Target, the ubiquinol-cytochrome c reductase iron-sulfur subunit of Azospira restricta (possibly a single domain): MASRQARTIAWQGRPVWILRRSDAELAALAADDGRVADPASLQSVQAPYARNPYRSLRPELFVAIGLCTHQGCVPARSGGHLLCSCHTAKYDLAGRVFSGGPAPRNLTIPAYRLADESRLVIGEDA

Starting minibinder, 63 residues: MYRKVVLDFNEEGPEYTIDGEIYILYENAVEVKDKDGQYTRYFKDAPEYEKLLKIVEEEIKKQ

Predicted starting complex, target first:
């Protein structure tokens, strides 16, 4: 049985996360706007259709390359956020990096599209 | 060289518990739930795929 809340795909030698986000988790993102270094993702890398407050095509479905933008360690879920313990970088559930840590950018959002309500294509633009 | 992969959220497959990990066999992938509970899906073009598929195939032979 595959996980419904969080999945990882090994793609191009990198982990790609597919995370489902609850309404409460989505609402919490706005509270972090003042605490993240690049709240509008102006200095970060994402597919153009993910340049929005949720950094996703659909709010409930977060797709990201699961590598810390500091030195490429894999962050883990911790306390409603994503924590890279290698050098203590913290991200919200849209992959936006908190100020004051070593990572210079938000998590990278790869090209992806929804083929239909049940199929996600990674590596192809929407 | 860009390769795309298709993840079907409704796809199901047989599960095998092997040395404390759960392997799920799909038509074009093997998925592994490791001992930390993390699911990773390896499609046919992933370098890990052949090794993981062999592990599942050996388990199937036991059944």
């Amino acid at each position: 049985m595959a996980s419904r809340q969080a999945r990882t795909i090994a793609w191009q030698g990198r982990p790609v996360w597919i995370l489902r986000r609850s309404d409460a988790e989505l609402a919490a993102l706005a509270a972090d706007d003042g605490r993240v270094a690049d709240p509008a993702s102006l200095q970060s890398v994402q597919a153009p259709y993910a340049r929005n407050p949720y950094r996703s095509l659909r709010p409930e479905l977060f797709v990201a390359i699961g590598l810390c933008t500091h030195q490429g360690c894999v962050p883990a879920r911790s306390g409603g956020h994503l924590l890279c313990s290698c050098h203590t970088a913290k991200y919200d559930l849209a992959g936006r990096v908190f100020s004051g840590g070593p990572a210079p950018r938000n998590l990278t959002i790869p090209a992806y599209r929804l083929a239909d309500e049940s199929r996600l294509v990674i590596g192809e633009d929407a | 060289m860009y390769r795309k992969v298709v993840l079907d959220f409704n796809e199901e497959g047989p599960e095998y518990t092997i040395d404390g990990e759960i392997y799920i066999l799909y038509e074009n992938a093997v998925e592994v739930k490791d001992k930390d509970g993390q699911y990773t899906r390896y499609f046919k073009d992933a370098p890990e795929y052949e090794k993981l598929l062999k592990i599942v195939e050996e388990e199937i032979k036991k059944q």

The site consists mostly of target strands, including Ala6 to Trp11 and Ser118 to Gly123, with Ile18 and Leu61 nearby. The binder's first strand pairs with the backbone of target Leu120 and Ile122, and its fifth with target Thr8 and Ala10.

Every structure and binding outcome here comes from computation rather than measurement. Each design mutates the working design, the best binder so far, and is compared with it.

## Design 1: position 6

Q: Does p.Val6Phe make a better or a worse predicted binder?

A: A worse one. Binder Val6, in the first strand, rests against target Arg119 and Val121. With phenylalanine, no reliable binding pose emerges. The ring may be too bulky for this spot, and valine stays.

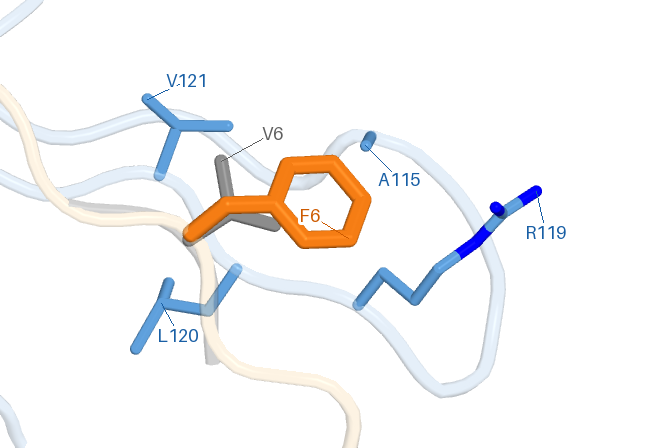
p.Val6Phe near target Arg119 and Val121, with the old side chain in gray, the new one in orange and target residues in blue. Here and below, any dashes link polar atoms that lie close in one sampled model; the discussion ignores those that don't recur across predictions.

## Design 2: positions 3 and 41

Q: Briefly: p.Arg3Ser with p.Arg41Tyr, and predicted binding?

A: They improve it. Binder Arg41, in the fifth strand, sits near the like charge of target Arg7. Tyrosine keeps the backbone bonds to target Thr8 and Ala10 and adds packing on Ile9, while binder Glu31 gains a salt bridge to target Arg7. Binder Ser3 only grazes target Trp11, losing arginine's backbone hydrogen bond. Relief of charge repulsion is a plausible cause, though neither mutation is tested alone. Both enter the working design.

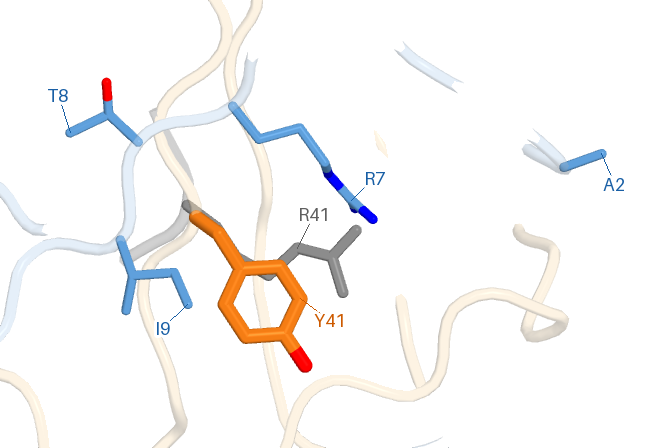
p.Arg41Tyr near target Arg7, Thr8 and Ile9.

## Design 3: positions 9 and 10

Q: How do p.Phe9Leu and p.Asn10Asp alter predicted recognition of the target?

A: Recognition worsens. From its loop, binder Phe9 reaches target Leu61 and Leu120. Leucine loses both and retains only target Ser118, which Asp10 touches just as Asn10 does. Lost hydrophobic packing is a likely cost, but the new charge may also matter. Neither is kept.

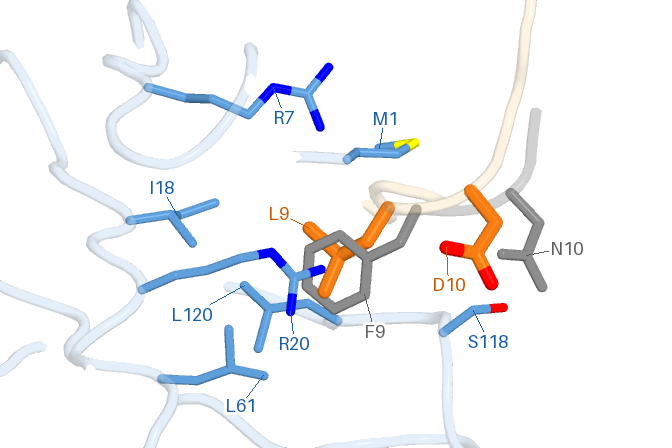
p.Phe9Leu and p.Asn10Asp near target Leu61, Ser118 and Leu120.

## Design 4: position 5

Q: Does p.Val5Gln reduce predicted binding?

A: Yes, it reduces it. Both side chains lie against target Trp11, and the backbone bond to target Ile122 persists, so the contacts do not explain the drop. Valine, which stays, may simply suit a strand and a hydrophobic neighbour better than polar glutamine does.

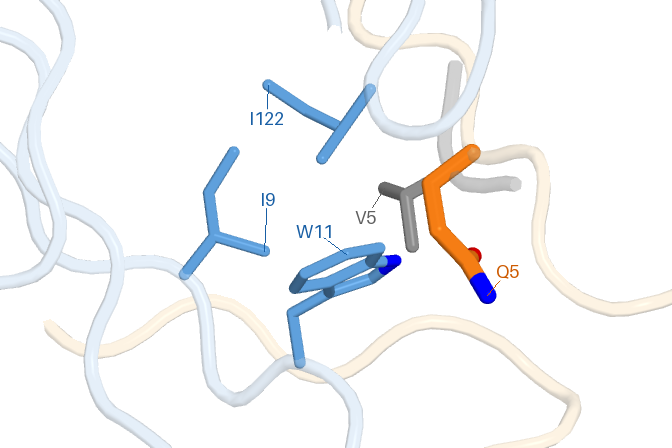
p.Val5Gln near target Ile9, Trp11 and Ile122.

## Design 5: positions 39 and 40

Q: Do p.Tyr39Glu and p.Thr40Tyr make a better or a worse predicted binder?

A: A far worse one. In the binder's fifth strand, Tyr39 leans on target Arg4 and bonds to the Thr8 backbone, while binder Thr40 sits against that same threonine. The variant cannot be placed with confidence. Either mutation might disturb the strand pairing, and both are dropped.

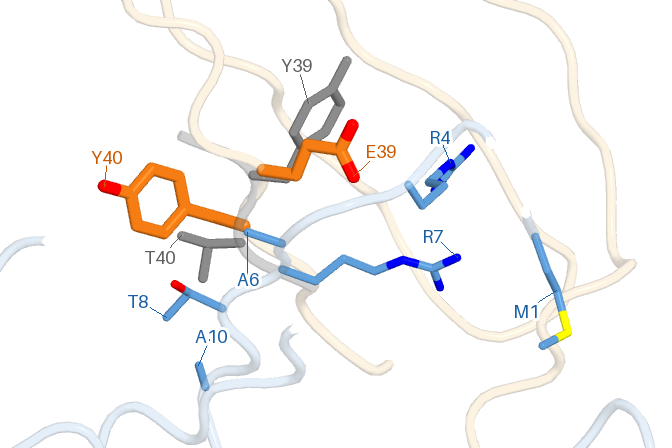
p.Tyr39Glu and p.Thr40Tyr near target Arg4, Arg7 and Thr8.

## Design 6: position 9

Q: Briefly: p.Phe9Tyr and predicted binding?

A: It impairs it. Tyrosine holds on to target Ser118 but, like leucine, loses target Leu61 and Leu120. Only a hydroxyl has been added, which suggests that this hydrophobic patch accommodates a polar tip poorly. Phenylalanine stays.

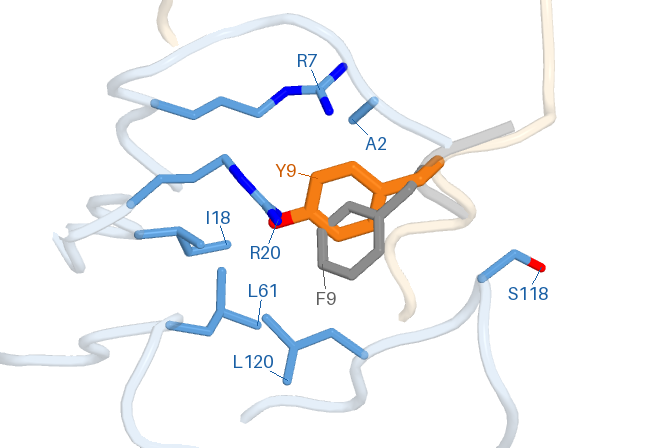
p.Phe9Tyr near target Ile18, Leu61, Ser118 and Leu120.

## Design 7: positions 1 and 38

Q: How do p.Met1Gly and p.Gln38Asn alter predicted recognition?

A: Recognition improves. Glycine gives up methionine's contact with target Gln12, and fifth-strand position 38 has no lasting target contact before or after. Elsewhere, binder Phe9 regains a starting contact with target Ile18, and binder Tyr26 gains a hydrogen bond to target Arg4. The benefit may be indirect and cannot be assigned to either mutation. Both join the working design.

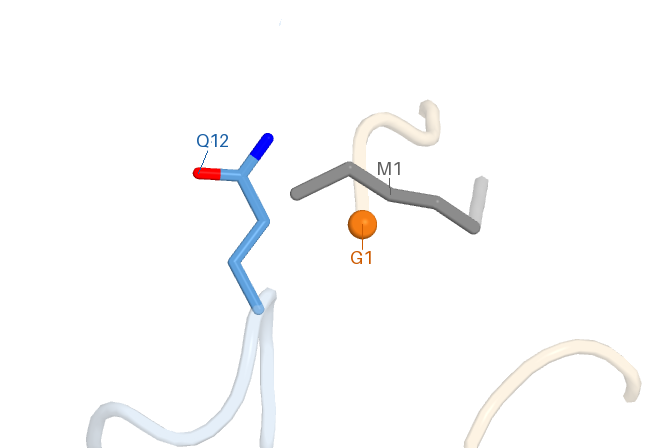
p.Met1Gly near target Gln12.

## Design 8: positions 9 and 26

Q: Do p.Phe9Tyr and p.Tyr26His reduce predicted binding?

A: Yes, sharply. Binder Phe9 lies against target Ile18, Leu61 and Leu120, and binder Tyr26 bonds to target Arg4 from another loop. The variant yields no dependable pose. Tyrosine at position 9 is already unfavorable alone, and the shorter histidine may add to the cost. Neither is kept.

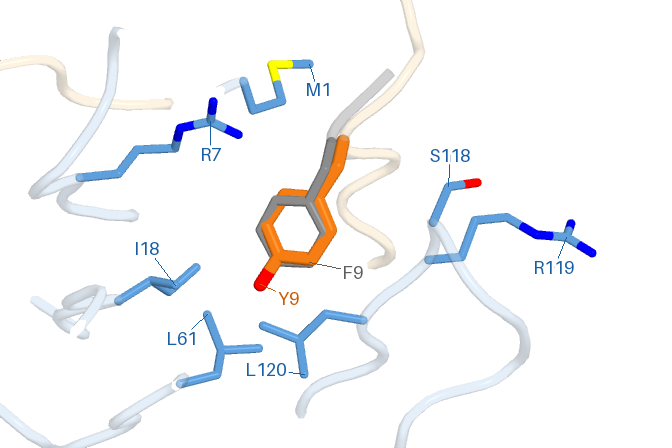
p.Phe9Tyr near target Ile18, Leu61 and Leu120.

## Design 9: positions 6 and 8

Q: Do p.Val6Gln and p.Asp8Glu make a better or a worse predicted binder?

A: A much worse one. Binder Val6 touches target Val121, while binder Asp8 hydrogen-bonds to target Ser118 and lies against Arg119. The variant's placement is uncertain. Glutamate preserves the charge, so side-chain length may matter here, although glutamine at position 6 could equally be responsible. Both are dropped.

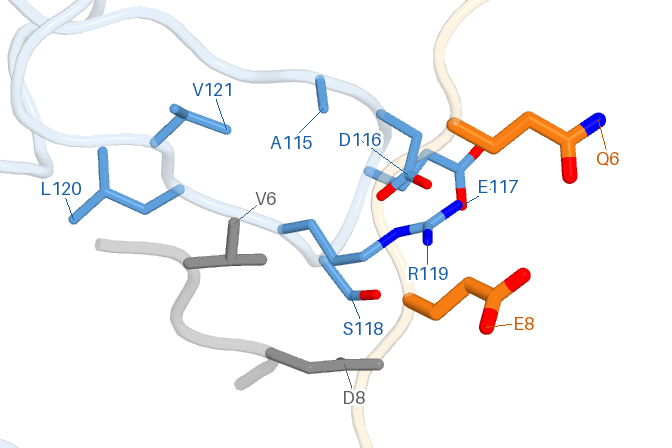
p.Val6Gln and p.Asp8Glu, laid onto the earlier design's pose, near target Ser118, Arg119 and Val121.

## Design 10: position 13

Q: Briefly: p.Gly13Ala and predicted binding?

A: It impairs it severely. Binder Gly13 sits in a loop without lasting target contact, yet alanine leaves no trustworthy pose. Contacts cannot explain this. Glycine allows backbone angles that alanine resists, and the loop following binder Phe9 may need them. Glycine stays.

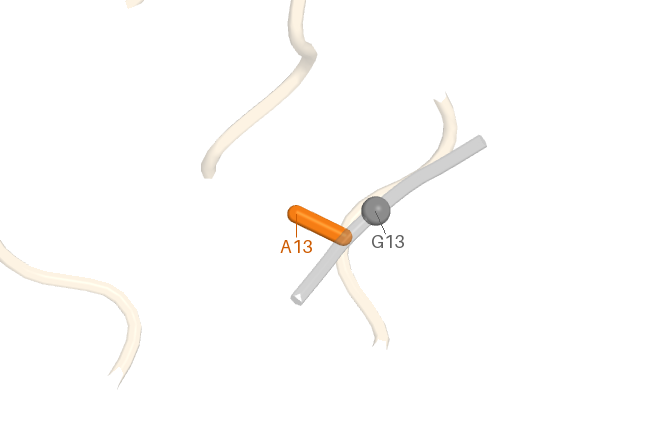
p.Gly13Ala, laid onto the earlier design's pose, with no target residue close enough to draw.

## Design 11: positions 8 and 26

Q: How do p.Asp8Lys and p.Tyr26Phe alter predicted recognition?

A: Recognition worsens greatly. Lysine replaces the binder aspartate that bonds to target Ser118, putting a positive charge beside target Arg119. Phenylalanine lacks the hydroxyl with which binder Tyr26 can bond to target Arg4. Either could explain why no convincing pose is found, and neither is kept.

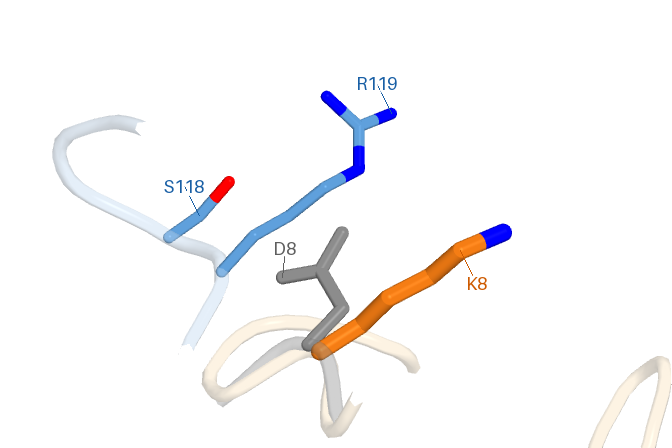
p.Asp8Lys near target Ser118 and Arg119.

## Design 12: position 39

Q: Does p.Tyr39Pro reduce predicted binding?

A: Yes, greatly. Proline still touches target Arg7 and bonds to the Thr8 backbone, but loses tyrosine's hydrogen bond and packing with target Ser3. Other contacts shift, with binder Val5 leaving target Ile9 and binder Leu7 leaving target Arg7. Proline's rigid ring probably distorts the fifth strand, and tyrosine stays.

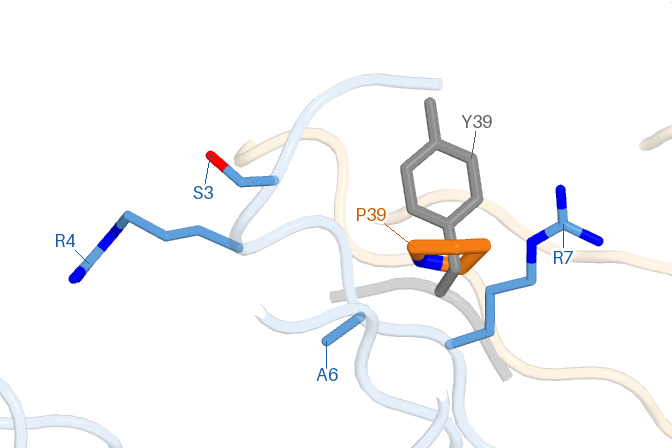
p.Tyr39Pro near target Ser3, Arg4 and Arg7.

## Design 13: positions 7 and 31

Q: Do p.Leu7Phe and p.Glu31Ser make a better or a worse predicted binder?

A: A far worse one. In the binder's first strand, Phe7 keeps leucine's contacts with target Arg7, Ile9 and Leu120 and also reaches Ile18. In its fourth, Ser31 loses glutamate's salt bridges to target Arg4 and Arg7. Lost charge pairing probably outweighs the extra packing, though the ring itself may fit poorly. Both are dropped.

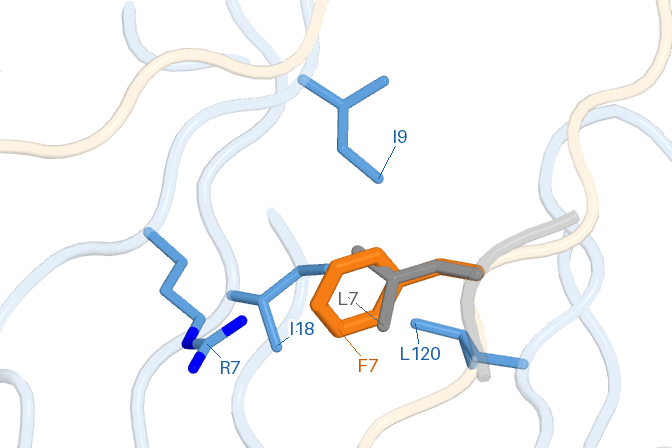
p.Leu7Phe near target Arg7, Ile9, Ile18 and Leu120.

## Design 14: positions 1 and 7

Q: Briefly: p.Gly1Ser with p.Leu7Trp, and predicted binding?

A: They impair it badly. Binder Gly1 has no lasting target contact, whereas binder Leu7 nestles against target Arg7 and Ile9. The variant has no reliable pose. Crowding by tryptophan is the likelier cause, though it is not tested alone. Neither is kept.

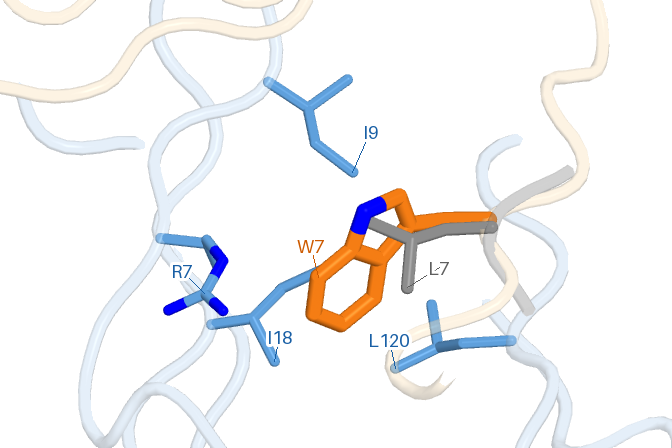
p.Leu7Trp near target Arg7, Ile9, Ile18 and Leu120.

## Design 15: position 43

Q: How does p.Phe43Tyr alter predicted recognition?

A: Recognition improves. Binder Phe43, in the fifth strand, touches target Ile9 in the starting design, but by now neither it nor tyrosine makes steady target contact. The gain has no direct explanation at the interface, though the hydroxyl may suit the binder's own surface or fold. Tyr43 enters the working design.

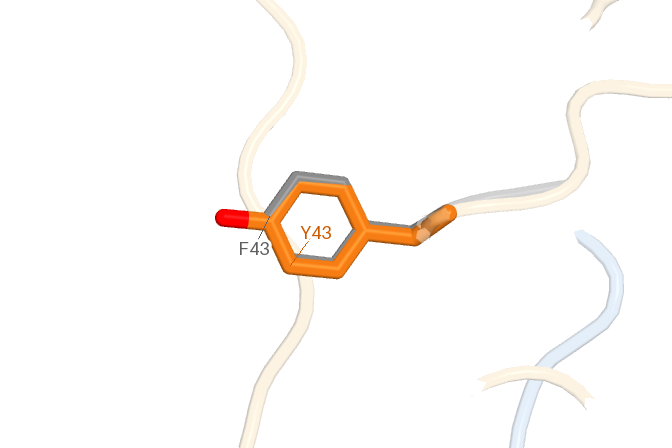
p.Phe43Tyr, with no target residue close enough to draw.

## Design 16: position 8

Q: Does p.Asp8Phe reduce predicted binding?

A: Yes, by a wide margin. Binder Asp8 now forms a salt bridge with target Arg119 as well as its hydrogen bond to Ser118. Phenylalanine lies against the arginine but makes neither bond, and binder Phe9 trades target Ile18 for Leu114. This single mutation suggests that packing cannot replace aspartate's polar bonds, so Asp8 stays.

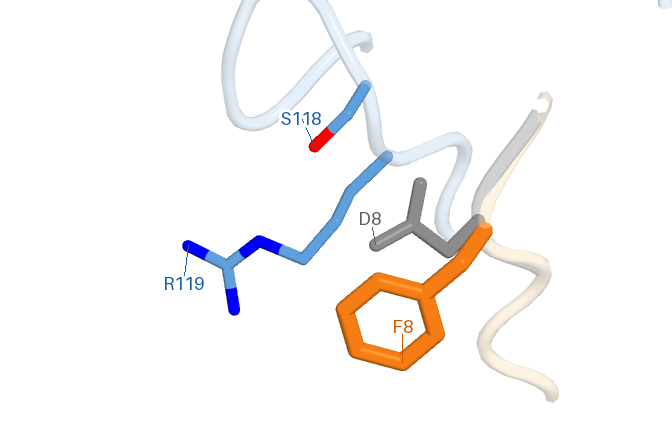
p.Asp8Phe near target Ser118 and Arg119.

## Design 17: positions 10 and 26

Q: Do p.Asn10Gln and p.Tyr26His make a better or a worse predicted binder?

A: A much worse one. Binder Gln10 touches target Ser118 as asparagine does. Binder Tyr26 now only brushes target Arg4 and Arg7, and histidine makes no lasting contact. Binder Tyr39 also loses target Arg7. These modest shifts in and around two loops hardly explain so large a drop. Neither mutation is kept.

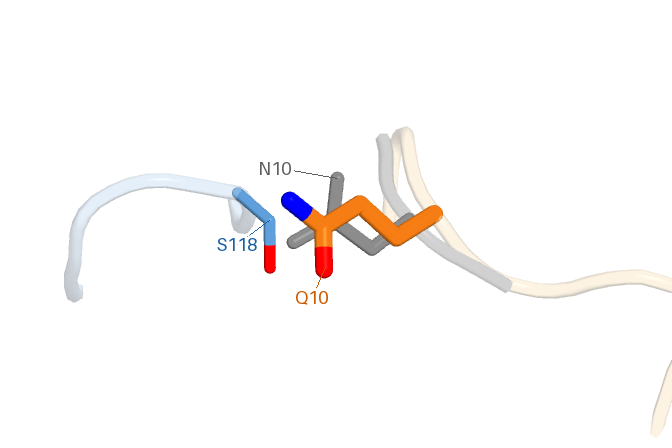
p.Asn10Gln near target Ser118.

## Design 18: positions 3 and 8

Q: Briefly: p.Ser3Arg with p.Asp8Tyr, and predicted binding?

A: They impair it greatly. Binder Arg3 restores the backbone hydrogen bond to target Trp11. Binder Tyr8, like phenylalanine, touches target Arg119 but loses both the salt bridge and the hydrogen bond to target Ser118. That resemblance points to position 8 as the main cost. Both are dropped.

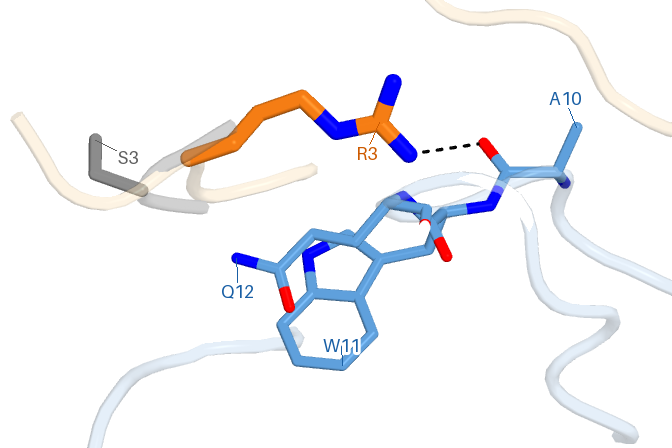
p.Ser3Arg near target Ala10, Trp11 and Gln12.

## What the target wants

Design 15 is the best overall, carrying p.Met1Gly, p.Arg3Ser, p.Gln38Asn, p.Arg41Tyr and p.Phe43Tyr. It is predicted to bind far better than the start, with a confidently modelled interface.

Final sequence: GYSKVVLDFNEEGPEYTIDGEIYILYENAVEVKDKDGNYTYYYKDAPEYEKLLKIVEEEIKKQ

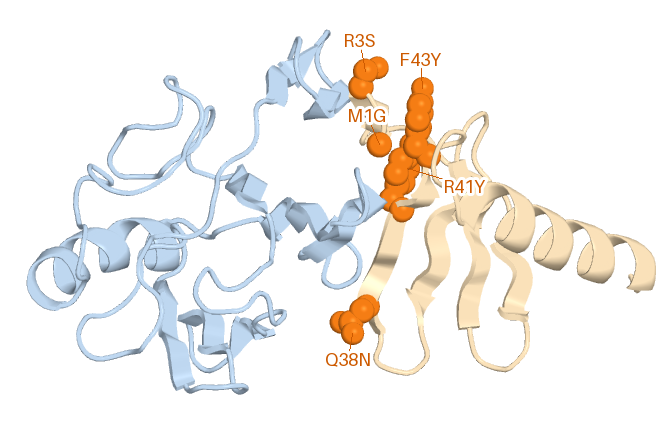
The final complex, with the target in pale blue, the binder in pale orange and side chains that differ from the start as orange spheres.

The predictions favor a binder that pairs its first and fifth strands with the target's backbone. Along the first, they favor modest hydrophobic side chains: binder Val5 against target Ile9 and Trp11, binder Val6 against target Val121, and binder Leu7 against target Arg7 and Ile9. Binder Phe9 then supplies a nonpolar ring for target Ile18, Leu61 and Leu120. Along the fifth, they favor Tyr39, Thr40 and an uncharged Tyr41.

The target's arginines appear to want acidic partners, with binder Asp8 beside target Arg119 and Ser118, and binder Glu31 beside target Arg4 and Arg7. Away from the interface, the predictions favor binder Gly13 and Tyr43.

On the binder, they argue against aromatic rings at positions 6 and 8, glutamine at 5, tyrosine at 9 and proline at 39. With less certainty, because those mutations come in pairs, they also argue against large rings at 7, replacing Asn10 or Tyr26, and positive charges facing the target's arginines.